User: The target is 7,8-dihydroneopterin aldolase from Bacteroidota.
Target sequence: MITIELQQMVFYEHHGIYEEERRVMNSFEVNLSVSYMENNPVFERIADTISYVNLFKIVQEKMKEPVYLLEKICQGIILNIKHQYPTVSEIRISIYKLQAPIEHFVGKVGVTMHRSF
Starting binder: GSEEERAEEDRLFDEILELLDELERAVRRSGDPDARRIYDRLFEIIEEKFDSGSIEDWREAIRFLRELLRELQ

Structure prediction before any mutation:
Amino acid sequence: MITIELQQMVFYEHHGIYEEERRVMNSFEVNLSVSYMENNPVFERIADTISYVNLFKIVQEKMKEPVYLLEKICQGIILNIKHQYPTVSEIRISIYKLQAPIEHFVGKVGVTMHRSF
Amino acid sequence: GSEEERAEEDRLFDEILELLDELERAVRRSGDPDARRIYDRLFEIIEEKFDSGSIEDWREAIRFLRELLRELQ
């Protein structure tokens, strides 16, 4: 199994359930891993066609959509990756808010979503 | 939403993923360009409604996916 990783992608977007969160830009960190099987000559050619540039574009487009729960952004990214690359066997994505609106909290909060096919 | 609604949404998302994967394979096996066109259009509709759709919209999408899958089997 080979994994393509796009780690620590930073976006400045308007996401959150609170109205005041959606009025200002917040920093988000996205981590994406996409896995496929390599023990077939066809898979070696598939690895040449899975583009980390295109994976980044999928993430970028979904991150531009404000007002959504982070879980929904994760679901949309998974749905689009699996549709464009039907032979992927595993997708893992995490999205963190880097400025959590939680009193006295120092850290990041977010969601991780993982699916196998 | 409640915890029960969140759990139901997660289940429906997993079912949509499973049906789309199964349907894509069936469309690919058929070699039918009309089936491919219908599948791609259905995916566009599901994707457009995914962020804003209700649980009922997701259930309706599942019904359509199952119907198309039956037609290709």
Every structure and binding effect discussed here is computed, and none has been measured in an experiment. The first step makes two substitutions in the binder, D to L at position 14 and Y to P at position 39. What do they do?

Expert: Together they are predicted to diminish binding severely, so the starting design remains the incumbent. D14, on helix 1, forms a salt bridge with the target's R115, and Y39, on helix 2, rests against the target's H83. With both changed, the model no longer places the binder with confidence. Leucine cannot pair with R115's charge, and proline tends to disrupt helices, so either change could be responsible.

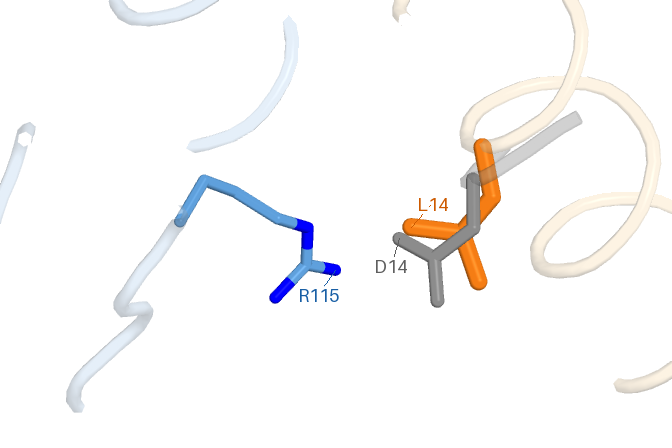
D14L in the binder, with the old side chain gray, the new one orange and the target's R115 blue. The close-ups each come from a single predicted structure, whose polar contacts are dashed; the text follows the consensus of the predictions, so the two can differ.

User: Next comes F to V at position 13, on helix 1. How does that fare?

Expert: Predicted binding is far weaker, and F13 stays. Its ring lies against the target's Q75, I78 and R115. With valine there, the predicted placement becomes unreliable. Valine is smaller and has no ring, so it probably fills this site poorly.

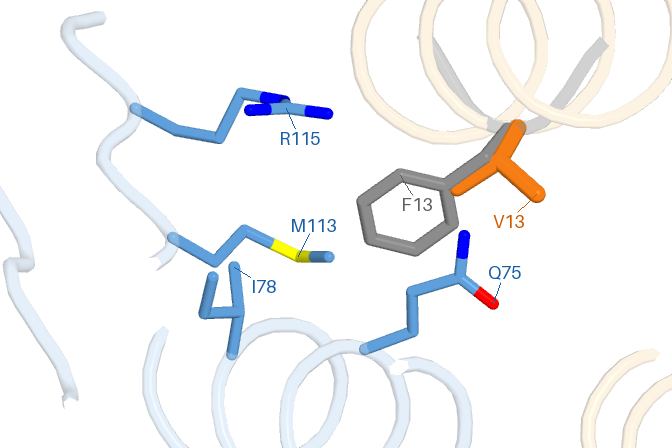
F13V laid onto the earlier design's pose, with the target's Q75, I78, M113 and R115.

User: The following step pairs D to N at position 51 with S to R at position 52, both on helix 2. What is the result?

Expert: This pair is predicted to boost binding, and both substitutions carry forward. D51 forms a salt bridge with the target's K62 but also sits close to the target's E65, which has the same negative charge. N51 makes only slight contact with either, and neither S52 nor R52 shows a steady contact in this pose. Easing the repulsion from E65 may outweigh the lost salt bridge, though the contacts alone don't settle it.

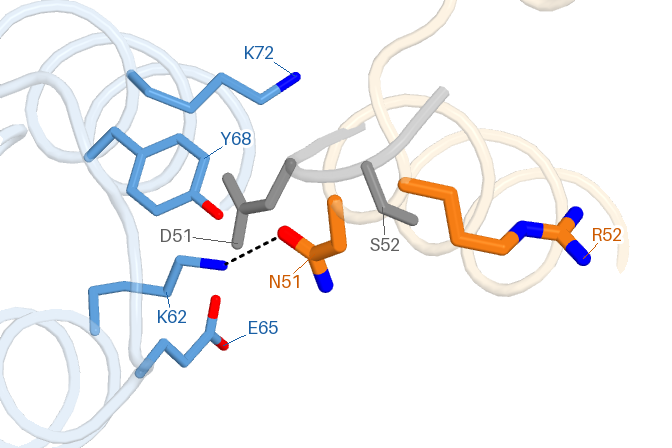
D51N and S52R in the binder, with the target's K62, E65, Y68 and K72.

User: Now D to Y at position 21, on helix 1, together with W to H at position 58, on helix 3. Does the pair help?

Expert: No, predicted binding is weaker, and the incumbent is unchanged. D21 both touches the target's K82 and forms a salt bridge with it; Y21 keeps the touch but cannot keep the salt bridge. W58 rests on the target's K72, while H58 hardly reaches it. F50 also loses its contact with the target's L79, although D14 gains one with R115. The missing charge pair is a plausible cause, but the two substitutions aren't separated.

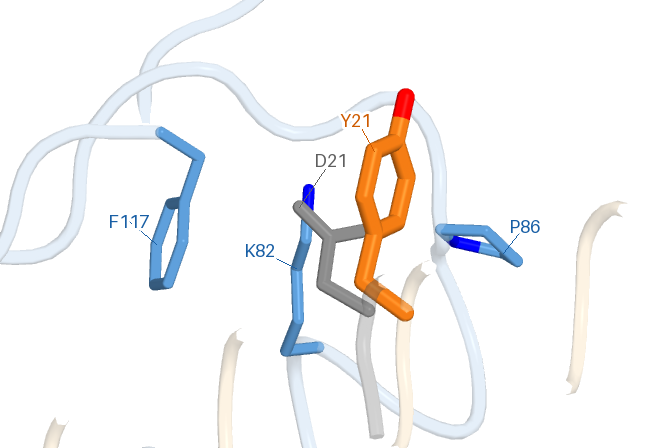
D21Y in the binder, with the target's K82, P86 and F117.

User: Back at position 13, the substitution is F to M. What changes?

Expert: Predicted binding drops sharply, so F13 is kept. In the incumbent it covers the target's Q75, I78 and L79; with methionine, no dependable pose emerges. Methionine is apolar and fairly long, so what it most clearly lacks is the aromatic ring, as valine did.

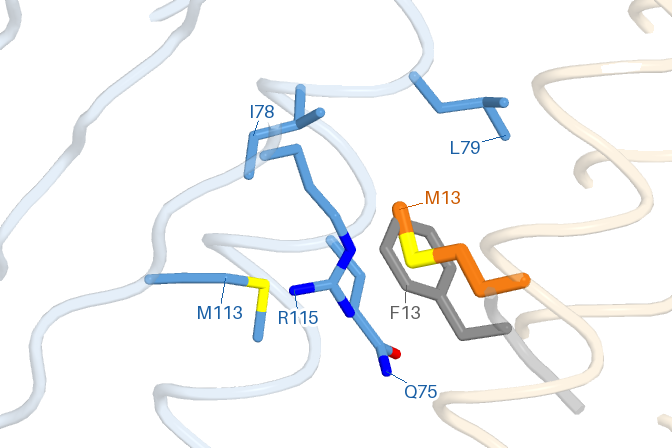
F13M in the binder, with the target's Q75, I78, L79, M113 and R115.

User: Two more on helix 1: L to F at position 20 and R to I at position 28. What follows?

Expert: The combination is predicted to diminish binding by a large margin, and neither substitution is adopted. Yet L20 only grazes the target's L79, and R28 only grazes P86 and T87. The model loses confidence in the pose, but such light contacts don't explain so large a fall.

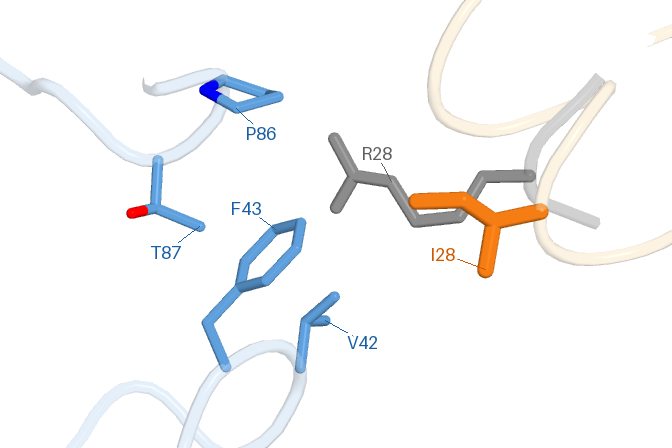
R28I in the binder, with the target's V42, F43, P86 and T87.

User: Position 13 again, this time F to Y. How does it compare?

Expert: It is predicted to boost binding, and Y13 joins the incumbent. The side chain still lies on the target's Q75 and now also hydrogen-bonds to that residue's backbone. Its contacts with I78 and L79 go, as do those of F50 with L79 and W58 with K72. Tyrosine keeps an aromatic ring and adds a polar hydroxyl, which probably makes up for those losses.

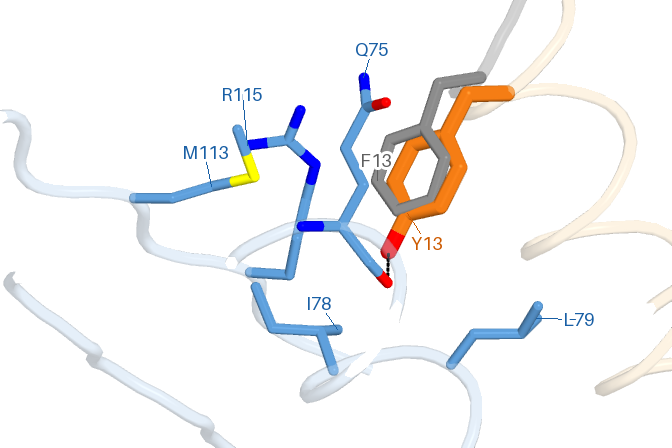
F13Y in the binder, with the target's Q75, I78, L79, M113 and R115.

User: On helix 2, F to L at position 43 and F to M at position 50 come together. What is the effect?

Expert: Predicted binding is much weaker, so both phenylalanines remain. F43 covers the target's L79, N80 and H83, and F50 touches Q75 and G76. After the double change the pose is no longer trustworthy. Two aromatic rings disappear at once, and this step can't say which matters more.

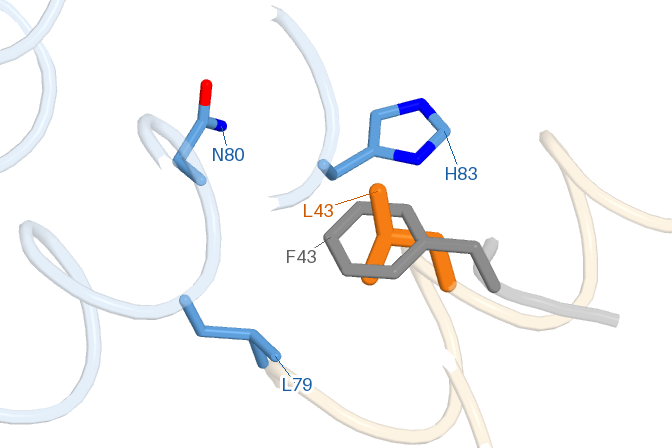
F43L in the binder, with the target's L79, N80 and H83.

User: Then Y to T at position 13 with F to H at position 43. What do the predictions say?

Expert: They show a steep loss of binding, and the incumbent stands. Y13 gives up its ring and its hydrogen bond to the Q75 backbone, while F43 gives up its cover over L79, N80 and H83. No reliable pose replaces them. Threonine is small, and histidine is more polar than phenylalanine, so both sites may suffer.

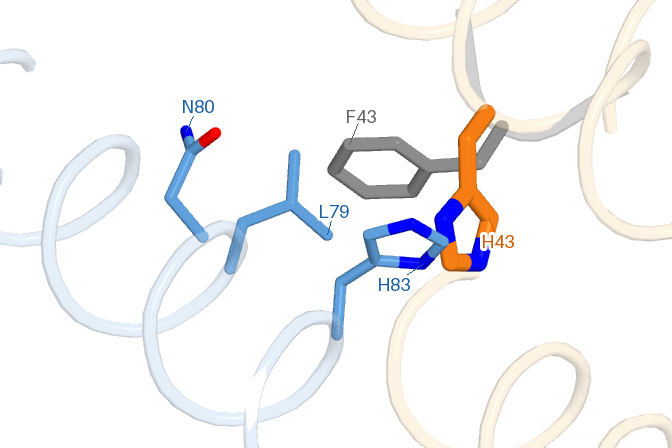
F43H laid onto the earlier design's pose, with the target's L79, N80 and H83.

User: Next, L to M at position 17 and R to E at position 28, both on helix 1. What happens?

Expert: Binding is predicted to fall a long way, and L17 and R28 stay. L17 sits among the target's L79, K82, R115 and F117, whereas R28 only brushes V42, P86 and T87. The predicted pose breaks down. L17 has more contact to lose, but R28E also reverses a charge, so the blame can't be assigned.

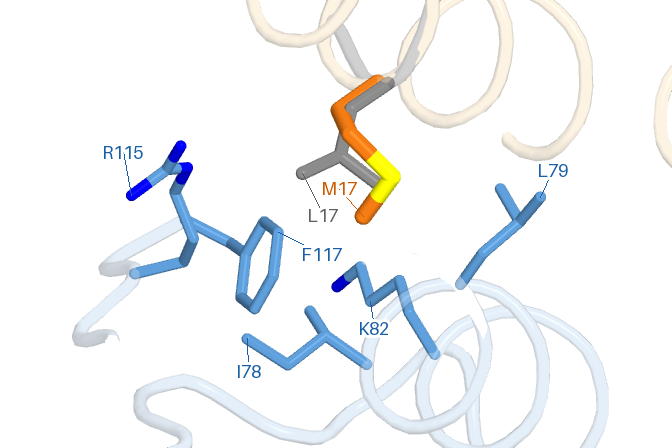
L17M in the binder, with the target's I78, L79, K82, R115 and F117.

User: What about F to S at position 43 combined with N to F at position 51?

Expert: Much weaker predicted binding, with no confident placement, leaves the incumbent as it was. F43 holds its usual place over L79, N80 and H83, while N51 has only faint contact with K62 and E65. Serine is small and polar, a poor stand-in for a large apolar ring, though N51F may contribute too.

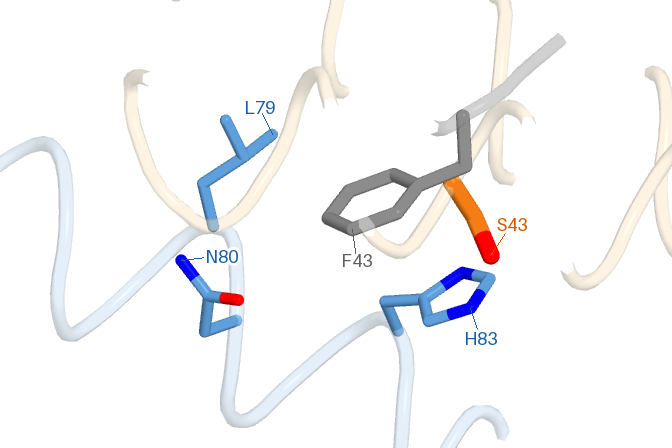
F43S laid onto the earlier design's pose, with the target's L79, N80 and H83.

User: The next pair is D to N at position 10, on helix 1, and Y to H at position 39, on helix 2. Is it kept?

Expert: It isn't, because the pair is predicted to diminish binding greatly. D10 loses its hydrogen bond to the target's Q75, and H39 touches H83 less than Y39 does. Still, Y13 gains contact with R115, F50 regains L79, and E47 no longer sits close to the like-charged E65. These mixed changes don't account for the size of the drop.

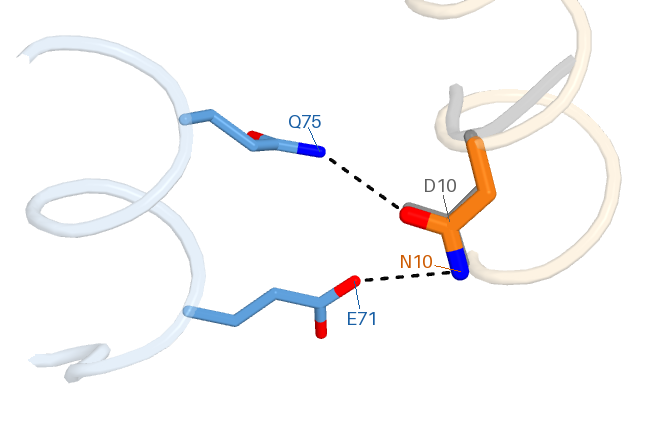
D10N in the binder, with the target's E71 and Q75.

User: On helix 2, E to Q at position 47 is tried alone. What does it do?

Expert: Predicted binding is weaker, so E47 stays. Glutamine keeps the hydrogen bond to the target's N80 but loses the salt bridge with K62. It also escapes the like charge of E65, which evidently doesn't compensate. Glutamine is neutral, so losing the charge pair with K62 is the likely reason.

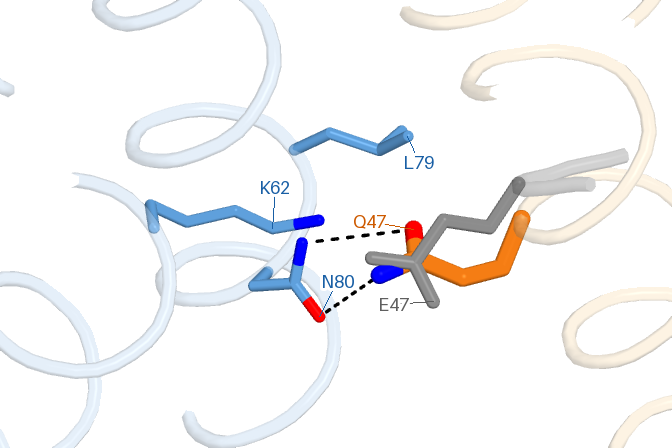
E47Q in the binder, with the target's K62, L79 and N80.

User: Y to E at position 13 is also tested alone. How does it turn out?

Expert: It is predicted to diminish binding strongly, and Y13 is retained. The hydrogen bond to the Q75 backbone and the contact with Q75's side are no longer confidently modelled. Glutamate is polar but has no ring, which suggests that polarity alone isn't enough here.

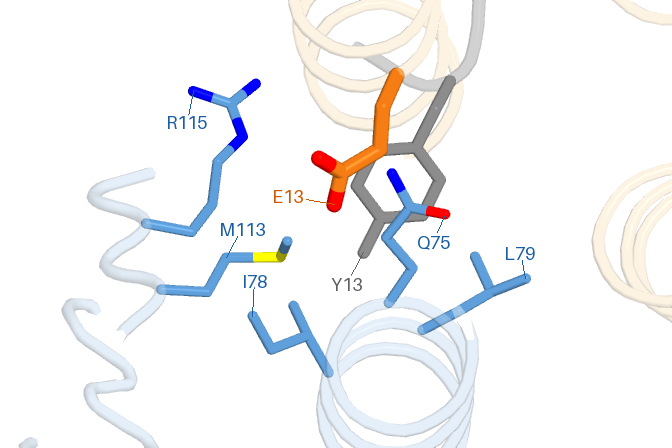
Y13E in the binder, with the target's Q75, I78, L79, M113 and R115.

User: Now L to Y at position 17 and E to W at position 24, both on helix 1. Any gain?

Expert: None; predicted binding is far weaker and the incumbent holds. L17 loses its place among L79, K82, R115 and F117, and E24 its contact with P86, as the pose becomes uncertain. Both new side chains are bulkier and may not fit, but the step doesn't show which one does the harm.

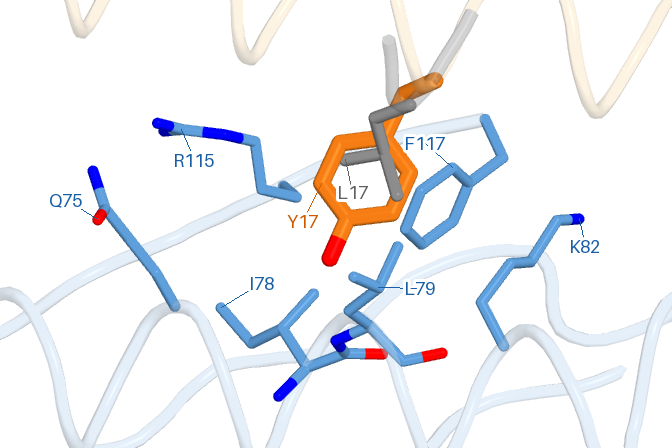
L17Y in the binder, with the target's Q75, I78, L79, K82, R115 and F117.

User: F to V at position 50, on helix 2, comes with W to M at position 58, on helix 3. What is the outcome?

Expert: Predicted binding is stronger, and both substitutions enter the incumbent. F50 touches Q75 and G76; V50 instead meets L79, and its backbone hydrogen-bonds to K72. W58 had little contact, and M58 has no steady one. Elsewhere, E9 gains a salt bridge with K72, D40 a hydrogen bond to H83 and E47 a contact with L79, while D10 loses its bond to Q75. The smaller V50 may allow a better fit, but the pair is untested separately.

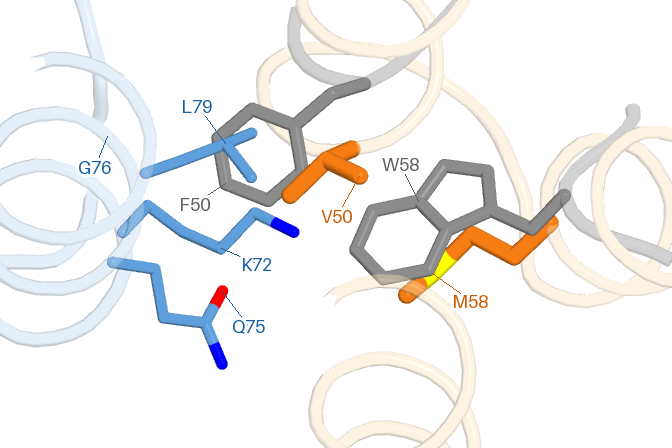
F50V and W58M in the binder, with the target's K72, Q75, G76 and L79.

User: And F to T at position 43, on its own?

Expert: Predicted binding is far weaker, and F43 stays. Its contacts with L79, N80 and H83 give way to an unreliable pose. Threonine is smaller and more polar, and here no second substitution can share the blame.

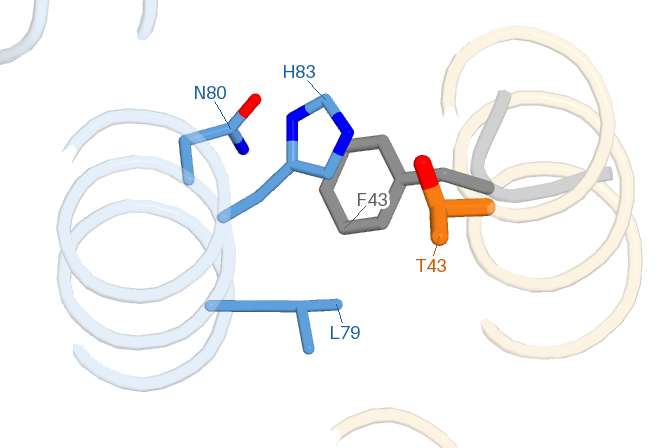
F43T laid onto the earlier design's pose, with the target's L79, N80 and H83.

User: Which design is best overall, then?

Expert: The incumbent after the F50V and W58M step, carrying D51N, S52R, F13Y, F50V and W58M. Its predicted binding is far stronger than the starting design's, and its pose is modelled with confidence.
Best design: GSEEERAEEDRLYDEILELLDELERAVRRSGDPDARRIYDRLFEIIEEKVNRGSIEDMREAIRFLRELLRELQ

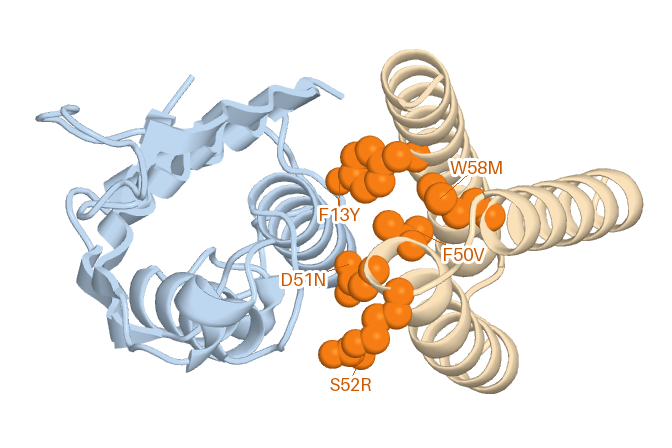
The whole final complex, with the target pale blue, the binder pale orange and the side chains that differ from the start shown as orange spheres.

User: What does this target want from a binder?

Expert: The predictions favor an aromatic ring at position 13, ideally tyrosine, which can also hydrogen-bond to the Q75 backbone; V, M, T and E all do badly there. Position 43 wants phenylalanine over L79, N80 and H83. T fails alone, and L, H and S fail in pairs.

Around these, charge should be matched. E47 faces K62, and its neutral replacement is weaker. D14 facing R115 and D21 facing K82 look worth keeping, though each was changed only alongside another residue. In the final pose E9 pairs with K72, and R52 with E65. Near E65, N51 with R52 is preferred to D51 with S52, as a pair.

Leucine at position 17 suits the patch formed by L79, R115 and F117, and tyrosine at position 39 suits H83, but the evidence for both comes from paired changes. V50 with M58 is favored over F50 with W58, again only as a pair.

What to avoid is small or polar side chains at position 43, ringless ones at position 13, and loss of the acid facing K62. Light contact is no guarantee of tolerance either: the pair L20F and R28I is predicted to be very damaging, for reasons the contacts don't show.